Interviewer: What chemical problem does this site on the OsmC family protein from Vibrio pose?

Designer: It is a largely helical surface where hydrophobic side chains lie among acidic and polar ones. A binder has to cover the greasy parts while offering partners to the polar groups it shields from water.

Interviewer: The target sequence is: MSALGACSATDVVLILQEKGFEISGLENNVTHTLTDEEPRLYKSANLHFSVQSRGISESDILTVAKEAVSKHCHVCLMLQPKIKITCSAEVIAA

The starting design, a 91-residue minibinder, is: SEKDDLADKAMKILQELAKAKDPKDLQKAADKMADVAKEALDVAKDKGKEAEKIKKDIDKAKKEYNDGGKKDKKVILKYIKANNNAVGLLA

A model of the two together, with the target as the first chain:
Amino acid sequence: MSALGACSATDVVLILQEKGFEISGLENNVTHTLTDEEPRLYKSANLHFSVQSRGISESDILTVAKEAVSKHCHVCLMLQPKIKITCSAEVIAA
Amino acid sequence: SEKDDLADKAMKILQELAKAKDPKDLQKAADKMADVAKEALDVAKDKGKEAEKIKKDIDKAKKEYNDGGKKDKKVILKYIKANNNAVGLLA
Repeated sequence: MSALGACSATDVVLILQEKGFEISGLENNVTHTLTDEEPRLYKSANLHFSVQSRGISESDILTVAKEAVSKHCHVCLMLQPKIKITCSAEVIAA
Repeated sequence: SEKDDLADKAMKILQELAKAKDPKDLQKAADKMADVAKEALDVAKDKGKEAEKIKKDIDKAKKEYNDGGKKDKKVILKYIKANNNAVGLLA
């Protein structure tokens, strides 16, 4: 899960840079669920992006994150649809 | 572990990328990510053809970067993206 977190976070920052958003930091907190059956496999993961910025909204972050997950992040593309990936976001005051 | 250490390095580089304002800042992040990507490809040798495809993408982006693209934000970001895909092999 640490590589999923790092890889997806970098893709989000790359899109934010390309679009010209001004940010000063980003954290990605990854959580997951497991199947009920043995062996317990990953069933879902949530990517919670906390972005430090004065000029971005949660909606902007979510739009970018969903684009990254569906089109750009190789790890996300490899894991889906077997593992459901969701995003959440918050803005941290700069 | 080696994989966790590389992911941690990538996260630190990500913070530099997030704060980057000009091409020189972006170049520093790109060069550091390339170093991490080289280690990630070595650790992920067992990924075979996937690793080969990612290495080819890196080589292509590296050529554009070195052939006059170091001041072009779009070229720098494509190089960082290609190298980040190698970090993804550690997943």

What kind of evidence do we have?

Designer: All structures and outcomes here are computed, so the comparisons reflect predicted interface scores, not measured affinities.

Interviewer: How does the binder fare with Leu17Ile + Met33Phe?

Designer: It scores above the start and becomes the working design. In helix 1, Ile17 keeps leucine's contact with target Val13 and its backbone hydrogen bond to target Gln17, but leaves target Leu14. In helix 2, Phe33 rests against target Thr10, which methionine only grazes. The ring may fill a gap, though neither mutation can be credited alone.

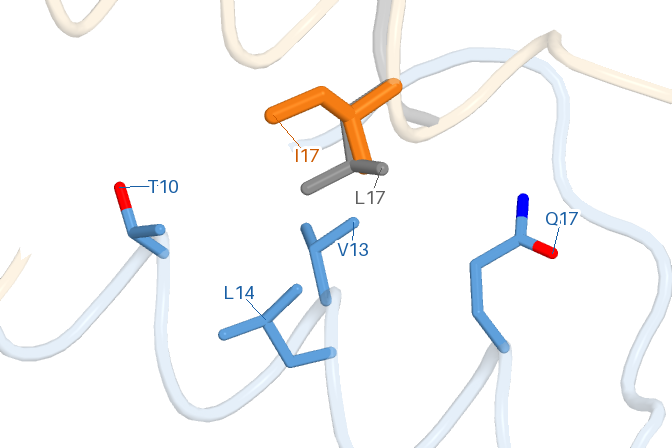
Leu17Ile beside target Val13, Leu14 and Gln17, with the old side chain gray, the new one orange and target residues blue. Here and below, any dashes link polar atoms that lie close in one sampled model; the text counts only contacts that most of the models share.

Interviewer: What about Ile17Lys + Ala18Pro?

Designer: That variant is far inferior by the score. The original residues touch target Val13 and Ile23, and both backbones hydrogen-bond to target Gln17. The variant has no reliable predicted placement. Proline may distort helix 1, and lysine may put charge against a hydrophobic patch.

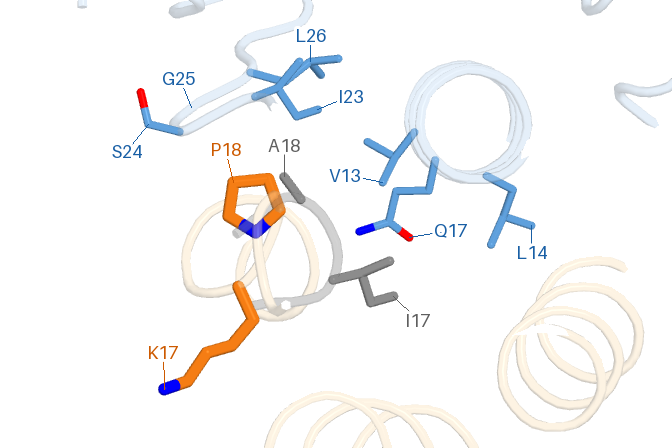
Ile17Lys + Ala18Pro near target Val13, Gln17 and Ile23.

Interviewer: And Leu14Trp + Gly88Met?

Designer: It scores far below the working design. Binder Leu14 lies against target Ala9, Thr10 and Val13, while Gly88 in helix 4 just brushes target Cys7 and Val75. The new complex is too uncertain to read contacts from, so crowding by the larger side chains is only a guess.

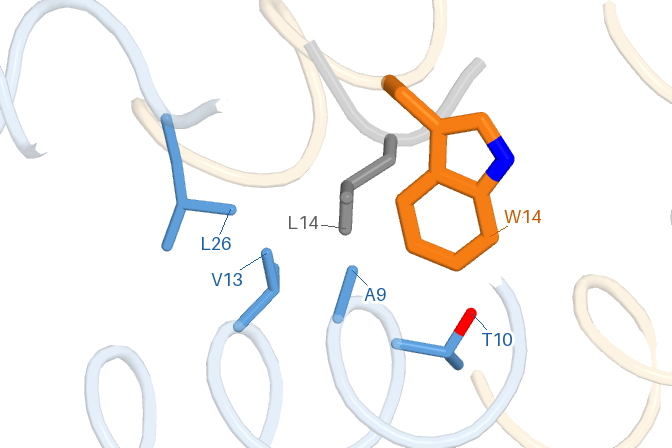
Leu14Trp with target Ala9, Thr10 and Val13.

Interviewer: What does Ile17Met + Lys81Asp do?

Designer: The modelled interaction gets weaker. Lys81, in helix 4, forms a salt bridge with target Asp11 and a hydrogen bond to the backbone of target His72. Aspartate loses both and sets a negative charge beside Asp11, a likely repulsion. Residue 17 also shifts from target Val13 to Thr10.

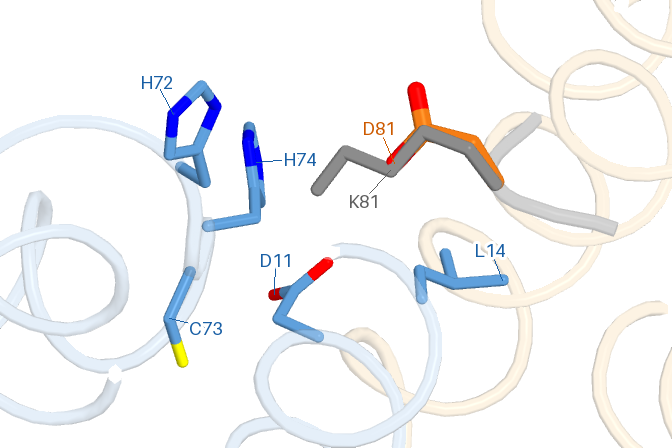
Lys81Asp near target Asp11, Leu14 and His72.

Interviewer: How about Met11Arg + Lys19Ser?

Designer: This helix 1 pair is inferior by the score. Met11 covers target Ala6 and Ala9. Arginine keeps Ala6, adds target Gly5 and hydrogen-bonds to target Asn28, but leaves Ala9. Ser19 retains lysine's contact with target Ser24. Perhaps the new bond cannot repay bringing charge onto a nonpolar patch.

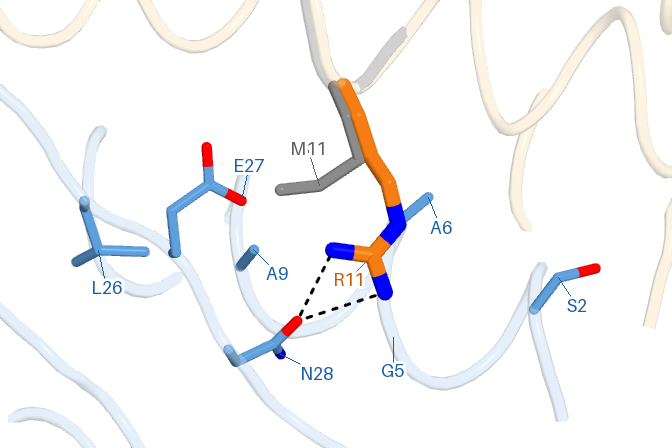
Met11Arg among target Gly5, Ala6, Ala9 and Asn28.

Interviewer: What happens with Ile17Thr + Phe33Met?

Designer: The modelled interaction gets much weaker. Thr17 preserves isoleucine's contacts, but Met33 loses the ring's hold on target Thr10. Binder Leu14 also leaves target Val13, and binder Ile80 leaves target Leu14. That suggests looser hydrophobic packing, to which either mutation could contribute.

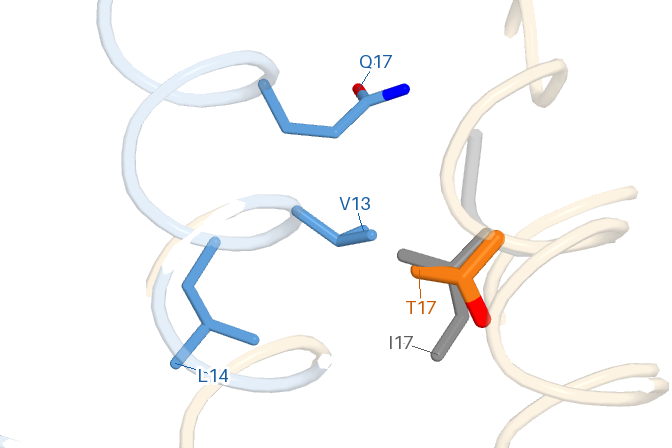
Ile17Thr beside target Val13, Leu14 and Gln17.

Interviewer: And Ala18Phe + Ala20Met?

Designer: By the score, it is far inferior. Ala18 sits against target Ile23, and both it and Ala20, in the following loop, make backbone hydrogen bonds to target Gln17. No dependable arrangement emerges for the variant. Bulky side chains may prevent that close backbone approach.

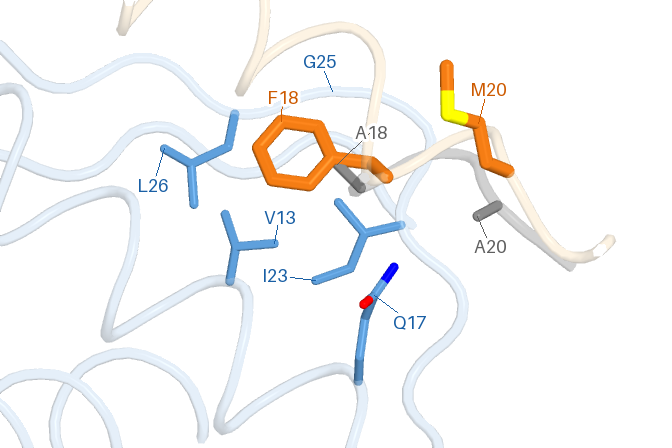
Ala18Phe + Ala20Met near target Val13, Gln17 and Ile23.

Interviewer: Where does Lys73His + Lys81Arg land?

Designer: It scores below the working design. In helix 4, His73 still hydrogen-bonds to target Gln17 but loses lysine's bond to that residue's backbone. Arg81 bridges target Glu18 as well as Asp11, and bonds to the side chain of target His72 instead of its backbone. The lost backbone bonds may outweigh the added salt bridge.

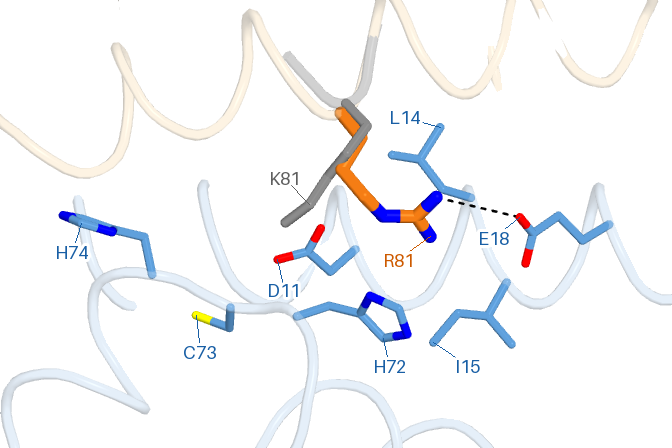
Lys81Arg with target Asp11, Glu18 and His72.

Interviewer: What about Leu14Met + Ala18Ser?

Designer: The score is about level, so the working design stays. Met14 keeps leucine's contacts and reaches target Leu26. Ser18 keeps target Ile23 and adds Val13, but loses the backbone bond to Gln17, while binder Met11 leaves target Ala9. Gains and losses plausibly cancel.

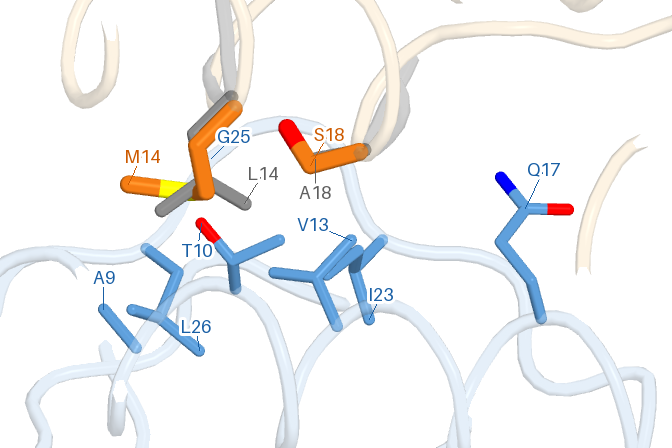
Leu14Met + Ala18Ser near target Val13, Gln17, Ile23 and Leu26.

Interviewer: And Leu14Ala?

Designer: The modelled interaction gets stronger, and this mutation is carried forward. Alanine keeps target Thr10 and gives up Ala9 and Val13. Elsewhere, binder Met11 reaches target Glu27, binder Gln15 hydrogen-bonds to it, and binder Leu77 regains target Leu14. A smaller side chain may let the surrounding interface settle more favorably.

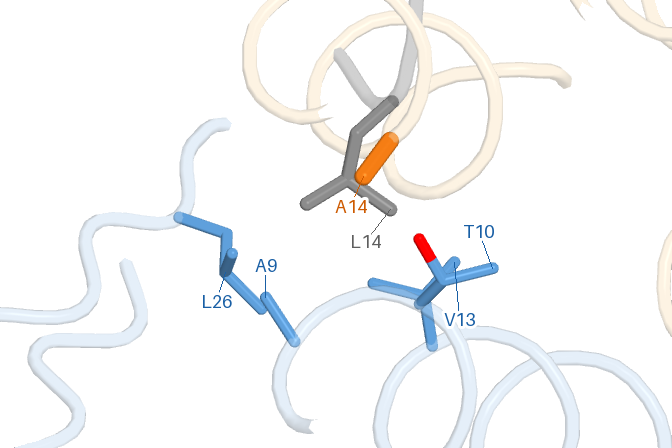
Leu14Ala facing target Ala9, Thr10 and Val13.

Interviewer: What comes of Ala51Val + Ile54Ala?

Designer: It is superior by the score and becomes the working design. Both positions are in helix 3, with no lasting target contact before or after. Binder Val87 now meets target Cys7, possibly through repacking within the binder, but the contacts do not really explain the gain.

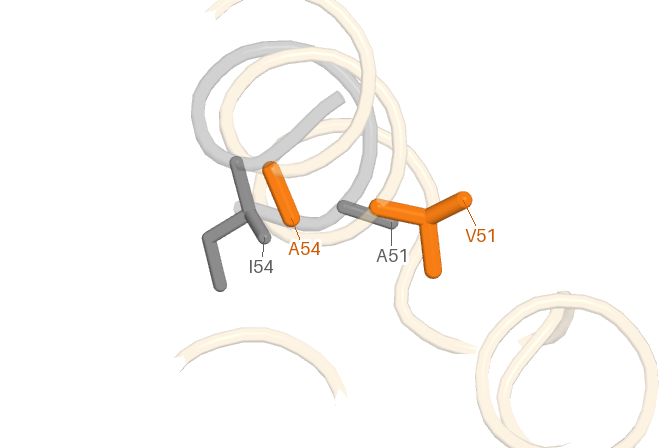
Ala51Val + Ile54Ala, with no target residue near enough to draw.

Interviewer: How does Ala91Ile do?

Designer: The score is essentially unchanged, and Ala91 stays. Isoleucine keeps the contact with target Val75 and adds Met78, while binder Ala14 picks up target Ala9. Extra contact at the chain's end may count for little because termini tend to be mobile.

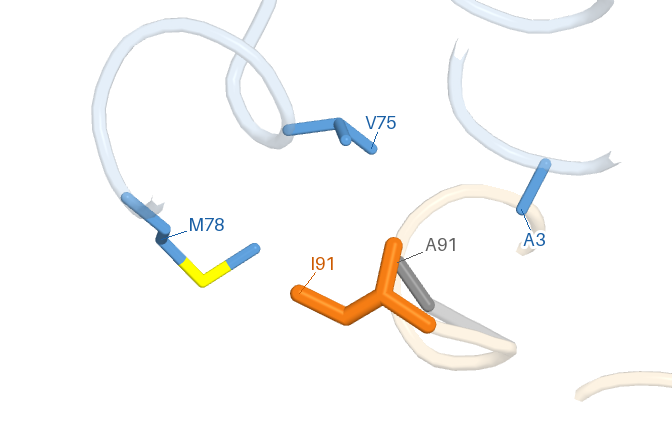
Ala91Ile near target Ala3, Val75 and Met78.

Interviewer: And Met11Phe + Lys73Arg?

Designer: It scores about even with the working design and is not adopted. Phe11 covers the same target residues as methionine: Ala6, Ala9, Glu27 and Asn28. Arg73 keeps lysine's hydrogen bonds to target Gln17, though it no longer lies against it. Both seem to preserve the chemistry that matters.

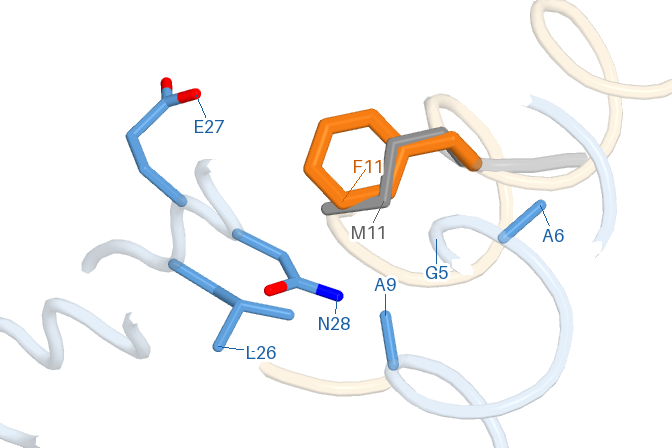
Met11Phe among target Ala6, Ala9, Glu27 and Asn28.

Interviewer: What does Lys81Phe do?

Designer: It weakens the modelled interaction. The ring touches target Asp11, Leu14 and Ile15, but cannot make lysine's salt bridge to Asp11 or its bond to the target His72 backbone. Binder Ala18 and Ala20 also lose their bonds to target Gln17. As a lone mutation, it argues that hydrophobic contact cannot replace lysine's polar links.

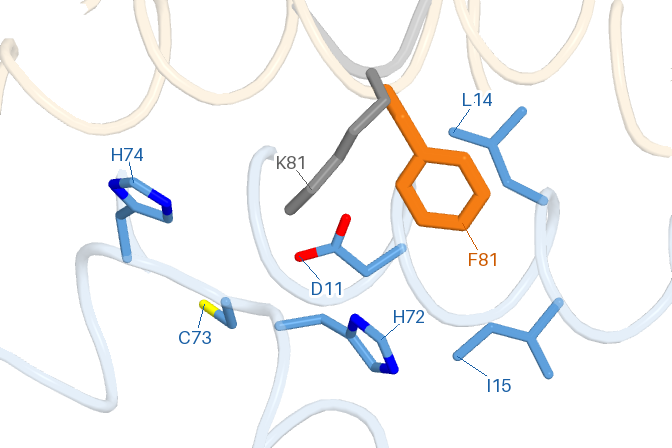
Lys81Phe beside target Asp11, Leu14, Ile15 and His72.

Interviewer: How about Leu26Ser + Ile80Phe?

Designer: That pair scores below the working design. Binder Leu26, in helix 2, skims target Gln17, whereas serine has no consistent contact. Phe80 keeps isoleucine's contact with target Leu14 and adds Thr10. However, binder Ile17 leaves target Val13, and the Ala18 and Ala20 backbones release target Gln17. Either mutation might displace the end of helix 1.

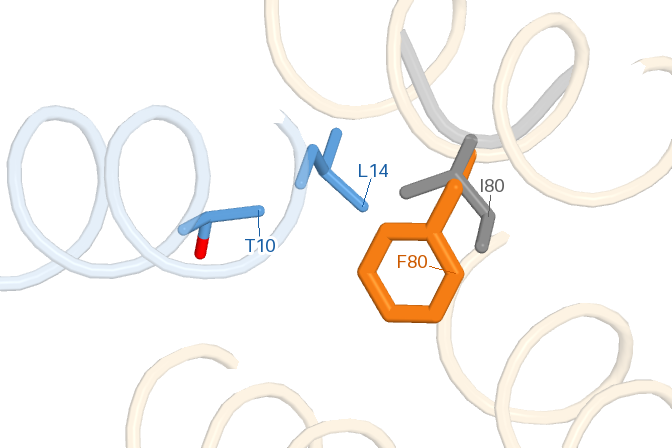
Ile80Phe with target Thr10 and Leu14.

Interviewer: And Phe33Asn + Lys81Ile?

Designer: The modelled interaction becomes far weaker. Asn33 loses phenylalanine's contact with target Thr10. Ile81 keeps target Leu14 but drops the links to Asp11 and His72, and helix 1 loses contacts with target Gln17, Ser24 and Glu27. Removing hydrophobic cover and a salt bridge together probably compounds the cost.

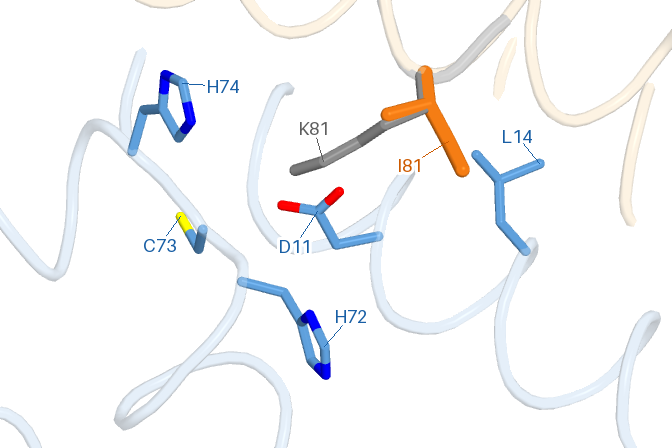
Lys81Ile near target Asp11, Leu14 and His72.

Interviewer: What happens with Ala14Leu + Ala91Leu?

Designer: It is inferior by the score. Binder Leu14 regains target Ala9 and Val13, and Leu91 reaches target Leu79 as well as Val75. Yet binder Met11 loses target Glu27, and binder Leu77 loses target Leu14. This undoes gains seen with Leu14Ala and points to position 14, although Leu91 may contribute.

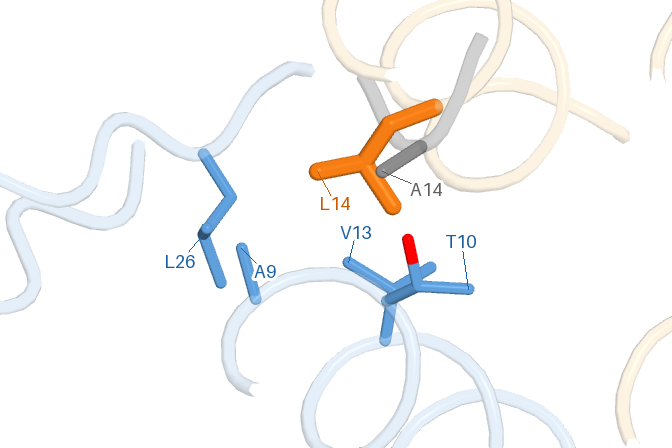
Ala14Leu facing target Ala9, Thr10 and Val13.

Interviewer: Which design is best overall?

Designer: The one carrying Leu14Ala + Leu17Ile + Met33Phe + Ala51Val + Ile54Ala. It scores far above the start, and its interface is predicted with confidence. Its sequence is: SEKDDLADKAMKIAQEIAKAKDPKDLQKAADKFADVAKEALDVAKDKGKEVEKAKKDIDKAKKEYNDGGKKDKKVILKYIKANNNAVGLLA

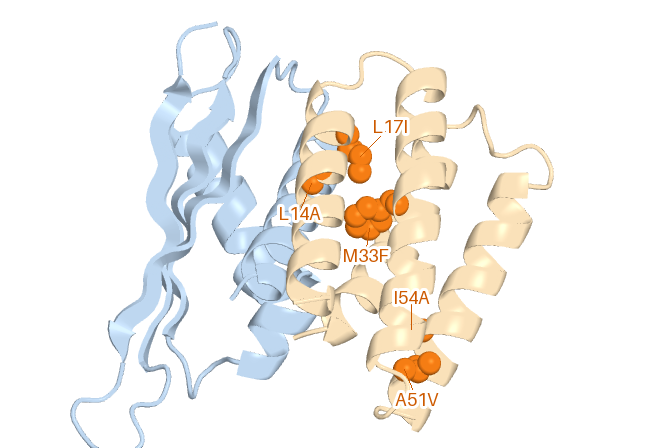
The whole final complex, with the target pale blue, the binder pale orange and side chains that differ from the start as orange spheres.

Interviewer: So what does this target want from a binder?

Designer: The predictions favor an interface carried by helices 1 and 4, with Phe33 from helix 2 covering target Thr10. On helix 1, they favor a hydrophobic residue at 11, either methionine or phenylalanine, alanine at 14, and isoleucine at 17 against target Val13. Small residues at 18 and 20 appear to let the backbone approach target Gln17.

On helix 4, they favor lysine or arginine at 73 to bond with that same glutamine, and lysine at 81 to join target Asp11 and the His72 backbone. Binder Leu77 and Ile80 cover target Leu14, while binder Asn84 hydrogen-bonds to target Cys7 and Asp11, though no variant isolates their roles. Val51 with Ala54 is favored away from the interface.

The predictions argue against replacing Lys81 or Phe33. With less certainty, since those mutations come in pairs, they also disfavor charge at 11 or 17, proline at 18, and aromatic bulk at 14, 18 or 80. Here, a larger side chain that touches more of the target often scores no better.